User: The target is a calcineurin-like phosphoesterase domain-containing protein.

Target sequence: MLLHLSDVHFGTERPVCLEAIQRFCNRFKPEVIAISGDLTQRARLPQFIACKMYFEQLGIPYFVVPGNHDIPLYHVWDRFFSPFALYQLFFGSLENTLITEHFYLIGVNTIRRRSHTKGHLSLQQIHEVNEKLIHAPKDKLKIVVSHQPFYTAVKDRHENDCPDLAKLAVQYWGESGLFGLLHGHLHHVAVFDLNQEYQLHLDHPVFEIHAGTATSSRLYRDTPNSFNVLLNDGTIQHYLFDESSKDFVLKV

Starting minibinder sequence: MRPREQFNRRNMHVKVYIEPLPDDPRGRYRVTVRLYEDTGDPDDPNARLLKEYSRAGVERDDD

In silico complex, binder last:
């Protein structure tokens, strides 16, 4: 079981959501937690500390990529270091891989200093991910994790937020056995089959999986706090925070 | 060595150290964050170290 969290925005986190995630992890014991960026609200040192300490104490392996809120919009932290310096202090490389019992995770950094919300993807990144997929263990679900989505049906957000090379990327990665992608950024819950949406002509689906905000008080429209679960067979589940029970409940 | 920056957070005292890497041709740094128990004295030499995060190869922002 993979737990897909996103947009946790330490600085605006709701303690009740953190406590509910703790209970979920204690009960179901996911083999890995994937966090698709926006770990902090404003990329401040206390926010990174809080985030790091929370995930360390869960006792479950976790896999992170940066979000656009994880770099300062302005040179706030000392004006001295690169925009990724604080993220890297706590979480290391911007692009990692992780092999678990059922999953192979590949992190892709779509964040650029001079781009406010739009994701970016280079041909070199596409090639490097494709090489990792080709050499991946065949018995794993192969997952790309990035902050910005590669597709959305939300009006104007596809052009404004998705990387320009997204279709090219998922064509290559789909041919190399990619199962799906995990994203955040839009604070919206959705699943798309990119084989259909981009007409990739593959013999299998490629799932584009969007998470809402797991813990932030800053919700998008009527989407409650939420997270996703990916089961070992590739089944995708959505959990929504129920304000009355103070718990995440499986959406049926 | 003296911290570049320090502050309290909840029940902890945080110290930040920034050190040039010796002999690094790119002039990069090591950044270290240490979290101590809050004893009420930020200079208490006996405060217990709770956590440490450190990374070498941190680059100066040239922009």
């Amino acid at each position: 079981m993979l737990l897909h969290l996103s947009d946790v925005h330490f600085g605006t986190e709701r303690p009740v959501c953190l406590e509910a995630i703790q209970r979920f992890c204690n009960r179901f014991k996911p083999e890995v937690i994937a966090i698709s960026g926006d770990l902090t609200q404003r990329a401040r040192l206390p926010q990174f500390i809080a985030c790091k300490m929370y995930f360390e104490q869960l006792g479950i392996p976790y896999f992170v990529v940066p979000g656009n809120h994880d770099i300062p919009l302005y040179h706030v932290w000392d004006r001295f270091f690169s925009p990724f310096a604080l993220y890297q202090l706590f979480f290391g490389s911007l692009e990692n891989t992780l092999i678990t019992e059922h999953f192979y995770l590949i992190g892709v950094n779509t964040i650029r200093r001079r781009s406010h919300t739009k994701g970016h993807l280079s041909l070199q990144q596409i090639h490097e991910v494709n090489e990792k997929l080709i050499h991946a263990p065949k018995d794993k679900l192969k997952i790309v994790v990035s902050h910005q989505p590669f597709y959305t049906a939300v009006k104007d957000r596809h052009e404004n937020d998705c990387p320009d090379l997204a279709k090219l990327a998922v064509q290559y990665w789909g041919e190399s056995g990619l199962f799906g992608l995990l994203h955040g950024h839009l604070h919206h819950v959705a699943v798309f089959d990119l084989n259909q949406e981009y007409q990739l002509h593959l013999d299998h689906p490629v799932f584009e999986i969007h998470a809402g905000t797991a813990t932030s008080s800053r919700l998008y429209r009527d989407t409650p706090n939420s997270f996703n679960v990916l089961l070992n067979d590739g089944t995708i589940q959505h959990y929504l925070f129920d304000e009355s029970s103070k718990d995440f409940v499986l959406k049926v | 060595m003296r911290p570049r920056e320090q502050f309290n957070r909840r029940n902890m005292h945080v110290k930040v150290y920034i050190e040039p890497l010796p002999d690094d041709p790119r002039g990069r740094y090591r950044v270290t964050v240490r979290l101590y128990e809050d004893t009420g004295d930020p200079d208490d030499p006996n405060a217990r170290l709770l956590k440490e995060y450190s990374r070498a190869g941190v680059e100066r922002d040239d922009d």

Reply: All structures and binding effects discussed here are computed predictions, not measurements.

User: The first trial is p.Arg60Lys, at a binder loop residue that rests against target Phe80. In which direction, if any, does binding change?

Reply: No change is predicted, so the starting design stays as the reference. Lys60 also rests against Phe80, suggesting that either long, positively charged side chain can supply this contact.

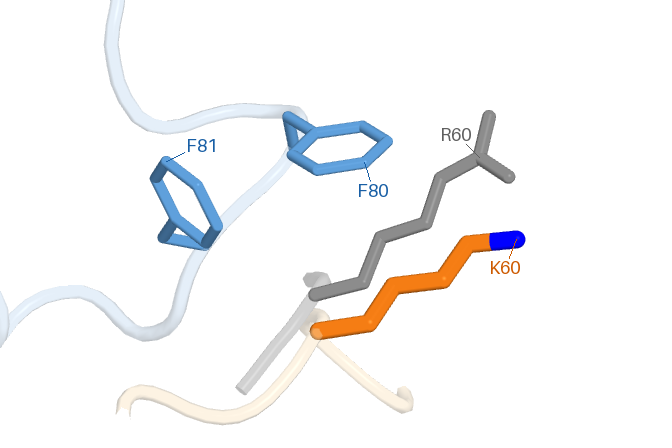
Binder mutation p.Arg60Lys, with the old side chain in gray, the new one in orange, and target Phe80 and Phe81 in blue. The close-ups each come from a single predicted structure, whose polar contacts are dashed; the description keeps to bonds found in a majority of the models.

User: Next door, binder Glu59 forms a backbone-to-backbone hydrogen bond with target Ser82. Does p.Glu59Val hold onto the target as well as the reference?

Reply: No, it is predicted to hold on less well and is dropped. The variant cannot be placed reliably, so its contacts are unknown. Valine branches close to the backbone and may disfavor the loop shape that the hydrogen bond needs.

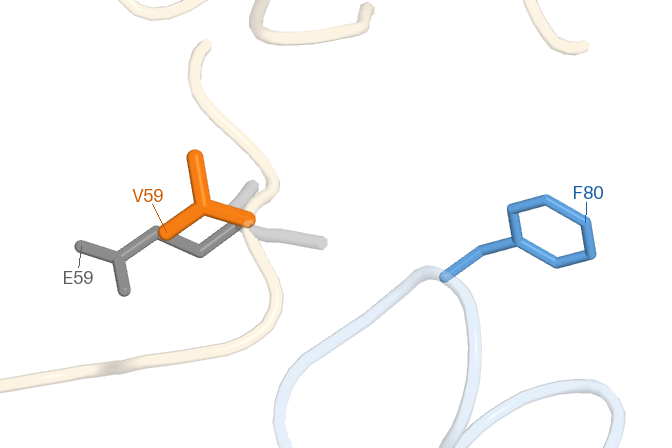
Binder mutation p.Glu59Val, shown with target Phe80.

User: Phe7, on the binder's first strand, lies against target Leu45 and Pro46. Does p.Phe7Lys tighten or loosen binding?

Reply: It loosens it, going by the prediction, and Phe7 stays. No dependable bound arrangement emerges. A charged, flexible lysine is probably a poor substitute for an aromatic ring on this nonpolar stretch of target helix.

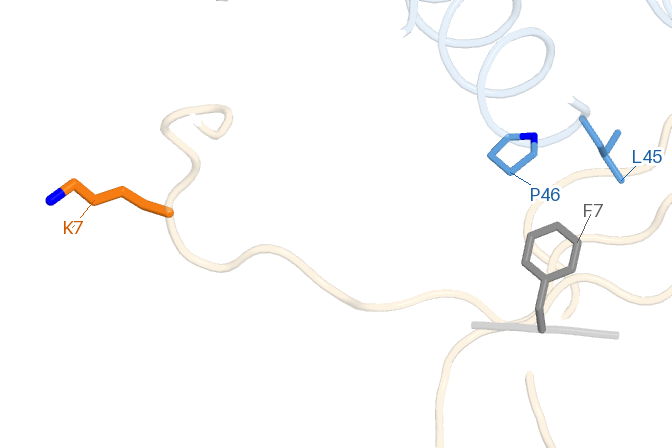
The p.Phe7Lys variant laid onto the reference pose, with target Leu45 and Pro46.

User: Ile18, on the binder's second strand, contacts target Phe81. Is p.Ile18Trp expected to enhance or reduce affinity?

Reply: It is expected to reduce it, so the reference stands. The variant's position on the target is uncertain. Both side chains are hydrophobic, so the difficulty may be fitting the much larger tryptophan beside Phe81.

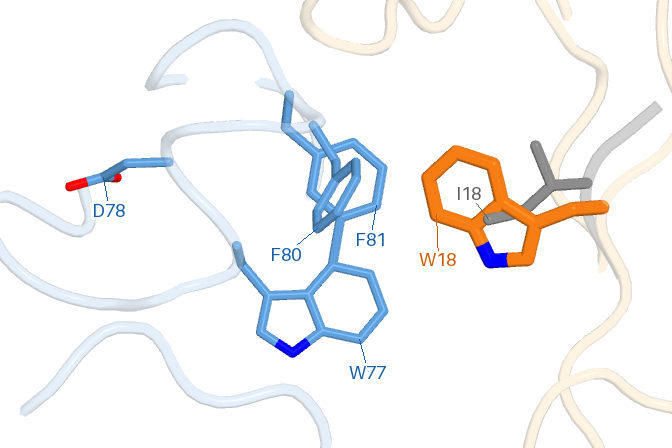
Binder mutation p.Ile18Trp, with target Trp77, Asp78, Phe80 and Phe81.

User: Lys51, on the binder's fourth strand, makes a salt bridge with target Glu56. Which way does binding move with p.Lys51Gln?

Reply: Predicted binding stays about level, and the reference is unchanged. Gln51 has no lasting target contact, and binder Tyr53 also loses its hydrogen bond to Glu56. These polar links seem to contribute little, perhaps because water competes for them.

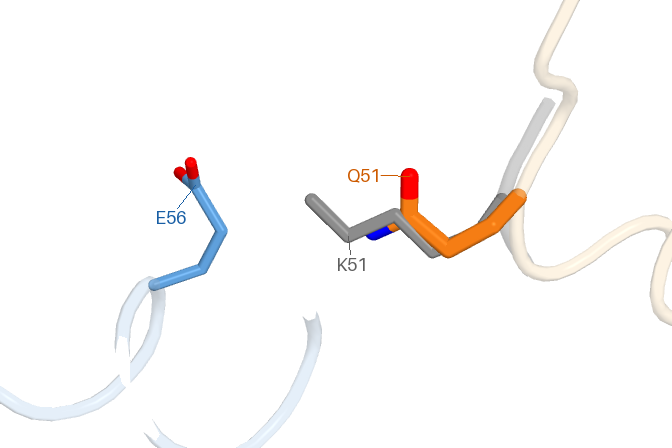
Binder mutation p.Lys51Gln, shown with target Glu56.

User: Besides bonding to Glu56, binder Tyr53 sits against target Lys52 and Phe90. Does p.Tyr53Met hold on as well as the reference?

Reply: No, its predicted hold is far weaker, and Tyr53 is retained. There is no trustworthy pose to inspect. Since the previous trial loses the hydrogen bond without evident cost, the likelier problem is the missing ring, whose broad, rigid surface methionine cannot reproduce.

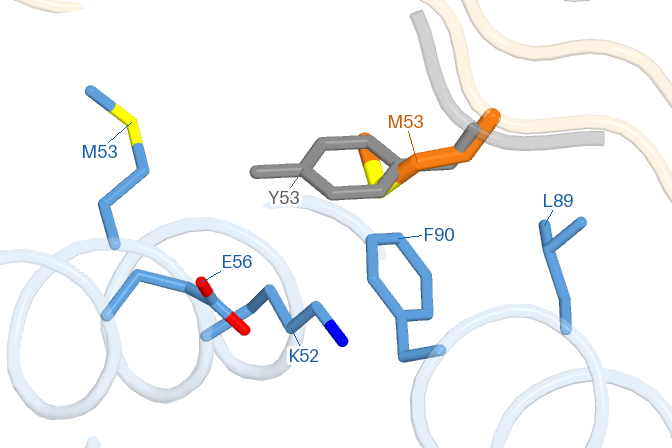
Binder mutation p.Tyr53Met, with target Lys52, Met53, Glu56, Leu89 and Phe90.

User: Leu35, on the binder's third strand, touches target Ile49. With p.Leu35Val, is binding tightened or loosened?

Reply: Seemingly neither in the prediction, so Leu35 stays. The shorter valine only grazes Ile49, and binder Val31 loses contact with target Trp77. A smaller nonpolar residue appears tolerable here despite the reduced packing.

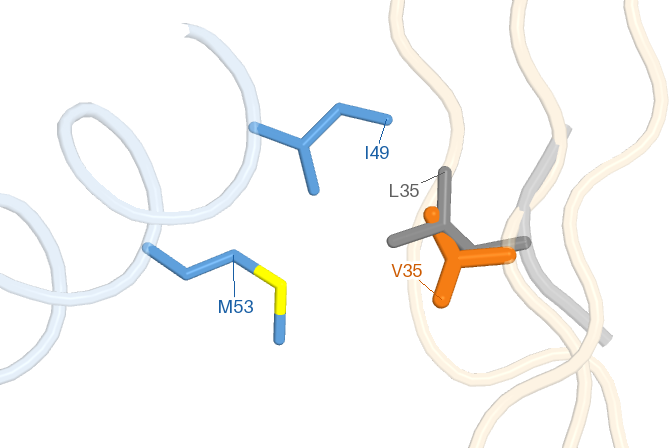
Binder mutation p.Leu35Val, with target Ile49 and Met53.

User: Binder loop residue Asp61 contacts target Phe81 and Ser82, forms a salt bridge with Arg113, and shares a backbone hydrogen bond with Phe80. Should p.Asp61Phe enhance or reduce affinity?

Reply: It is expected to do neither and is not carried forward. Phe61 keeps the backbone bond and spreads over target Arg79 through Pro83, plus Arg113. The salt bridge disappears, as does binder Val31's contact with target Trp77. The added packing may simply offset those losses.

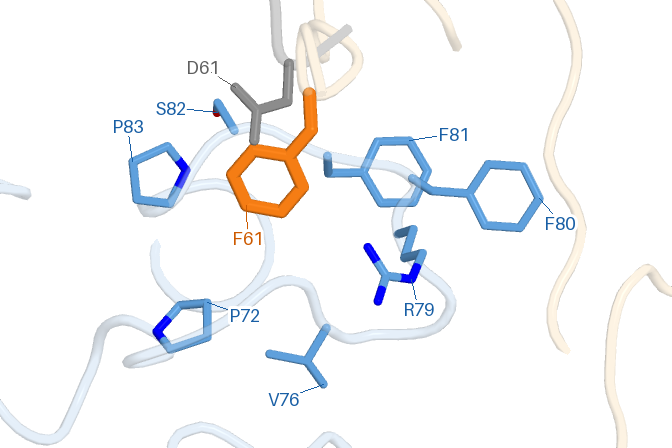
Binder mutation p.Asp61Phe, with target residues including Arg79, Phe80, Phe81, Ser82 and Pro83.

User: On the binder's first strand, Arg9 leans on target Pro46 and Ala50. How does binding change with p.Arg9Phe?

Reply: Predicted binding improves, and this variant becomes the reference. Phe9 keeps both contacts and adds target Ile49. All three helix residues are nonpolar, so an aromatic ring probably covers them more favorably than arginine, whose charged tip prefers water.

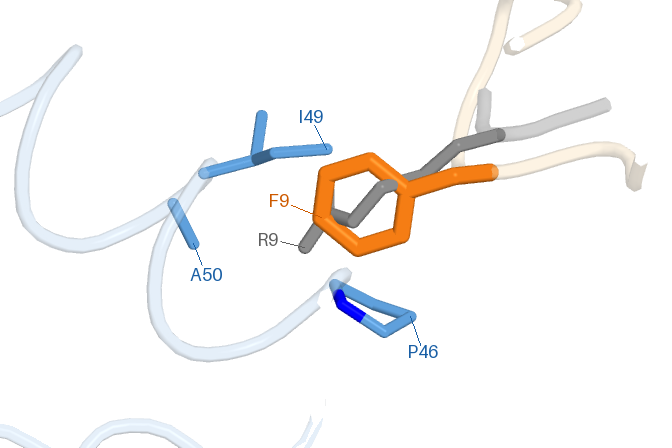
Binder mutation p.Arg9Phe, with target Pro46, Ile49 and Ala50.

User: In this reference, Arg55 on the binder's fourth strand touches target Gln88, Leu89 and Gly92, and hydrogen-bonds to the Gln88 backbone. Does p.Arg55Leu hold on as well?

Reply: Yes, and even better according to the prediction, so Leu55 joins Phe9 in the reference. It nestles against Gln88 and Leu89, giving up the hydrogen bond and the Gly92 contact. The links from binder Lys51 and Tyr53 to target Glu56 also vanish. Burying leucine against Leu89 plausibly outweighs these polar interactions.

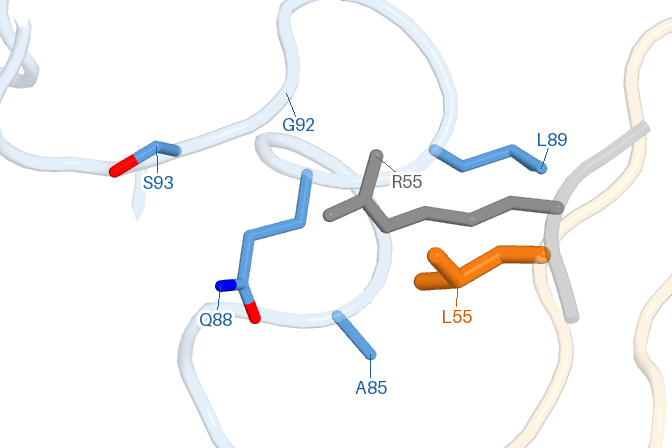
Binder mutation p.Arg55Leu, with target Ala85, Gln88, Leu89, Gly92 and Ser93.

User: Binder Phe9 now covers target Pro46, Ile49 and Ala50. Does p.Phe9His make binding tighter or looser?

Reply: Looser, as modelled, so Phe9 remains. His9 reaches only Pro46. Histidine is aromatic too, but smaller and more polar. Together with the arginine comparison, this suggests that the position rewards hydrophobic coverage extending to Ile49.

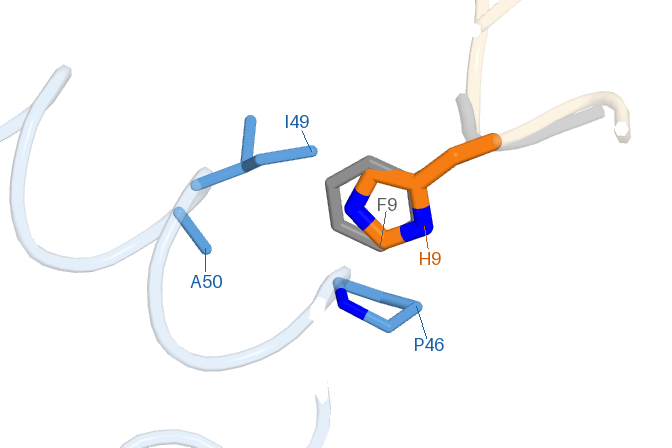
Binder mutation p.Phe9His, with target Pro46, Ile49 and Ala50.

User: Val31, on the binder's third strand, contacts target Phe81 in the current reference. Is p.Val31Leu expected to be affinity-enhancing or affinity-reducing?

Reply: It is expected to be enhancing, and the mutation enters the reference. Leu31 keeps Phe81 and also reaches target Leu89. Its extra length likely fills space between the target's loop and helix while keeping the contact nonpolar.

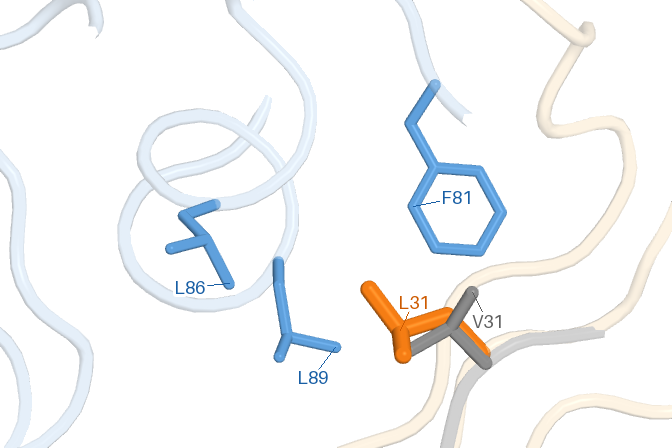
Binder mutation p.Val31Leu, with target Phe81, Leu86 and Leu89.

User: Binder Glu59 still shares its backbone hydrogen bond with target Ser82. In which direction does p.Glu59Arg shift binding?

Reply: No clear shift is predicted, and Glu59 stays. Arg59 preserves the bond, although binder Asp61 loses contact with target Phe81 and binder Asp63 loses a salt bridge to target Arg113. Tolerance of a charge reversal fits an interaction made through the backbone. It also suggests that valine's drawback is its shape or hydrophobicity, rather than the missing negative charge.

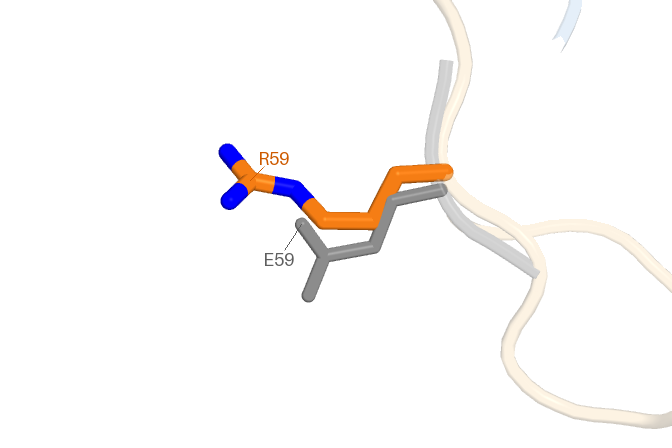
Binder mutation p.Glu59Arg, with no target residue near enough to be drawn.

User: Glu5, on the binder's first strand, only brushes target Trp77. Does p.Glu5Asp keep the same hold on the target?

Reply: Yes, it is predicted to hold about as well, leaving the reference unchanged. Asp5 likewise makes only glancing contact with Trp77. Shortening an acidic side chain at the edge of the interface probably alters little.

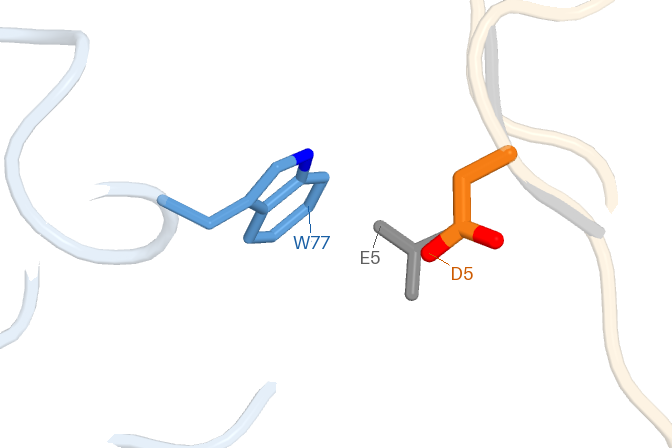
Binder mutation p.Glu5Asp, shown with target Trp77.

User: Binder Leu35 still lies against target Ile49. With p.Leu35His, is binding tightened or loosened?

Reply: Greatly loosened, by the look of the prediction, so Leu35 is kept. His35 still touches Ile49, so the contacts alone do not explain the drop. Given that valine is tolerated, a polar ring may be ill suited to this nonpolar setting.

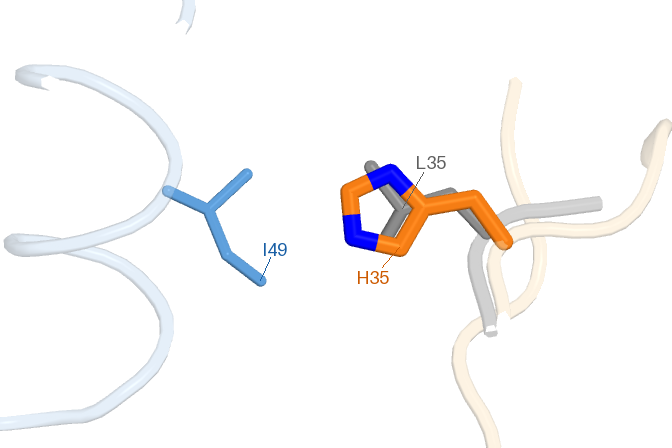
Binder mutation p.Leu35His, shown with target Ile49.

User: Which design comes out best overall?

Reply: It is p.Arg9Phe/p.Val31Leu/p.Arg55Leu, which is predicted to bind far better than the starting design and has a confidently modelled interface.

Its sequence: MRPREQFNFRNMHVKVYIEPLPDDPRGRYRLTVRLYEDTGDPDDPNARLLKEYSLAGVERDDD

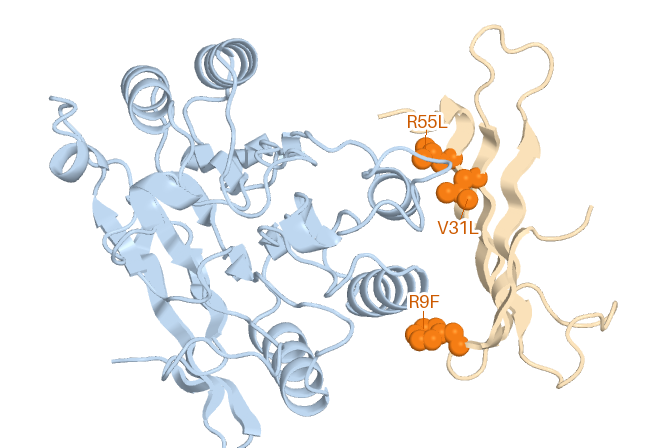
The whole final complex, with the target in pale blue, the binder in pale orange, and side chains that differ from the start as orange spheres.

User: What does this target want from a binder?

Reply: The predictions favor hydrophobic side chains on the binder's strands, covering two target patches. One is the helix bearing Leu45, Pro46, Ile49 and Ala50. It is best served by phenylalanine at binder positions 7 and 9, with an aliphatic residue, leucine or valine, at 35.

The other spans target Phe81, Leu89 and Phe90. Here the predictions favor leucine at binder positions 31 and 55, both reaching Leu89, along with the moderately sized Ile18 and the aromatic Tyr53. Nearby, the binder's loop meets target Ser82 through the backbone of position 59, where glutamate and arginine both serve.

The changes to avoid are charged or polar residues at binder positions 7 and 9, tryptophan at 18, valine at 59 and, above all, histidine at 35 or loss of the ring at 53. The salt bridges to target Glu56 and Arg113 appear individually dispensable, so well-fitted nonpolar packing seems to matter most for predicted binding.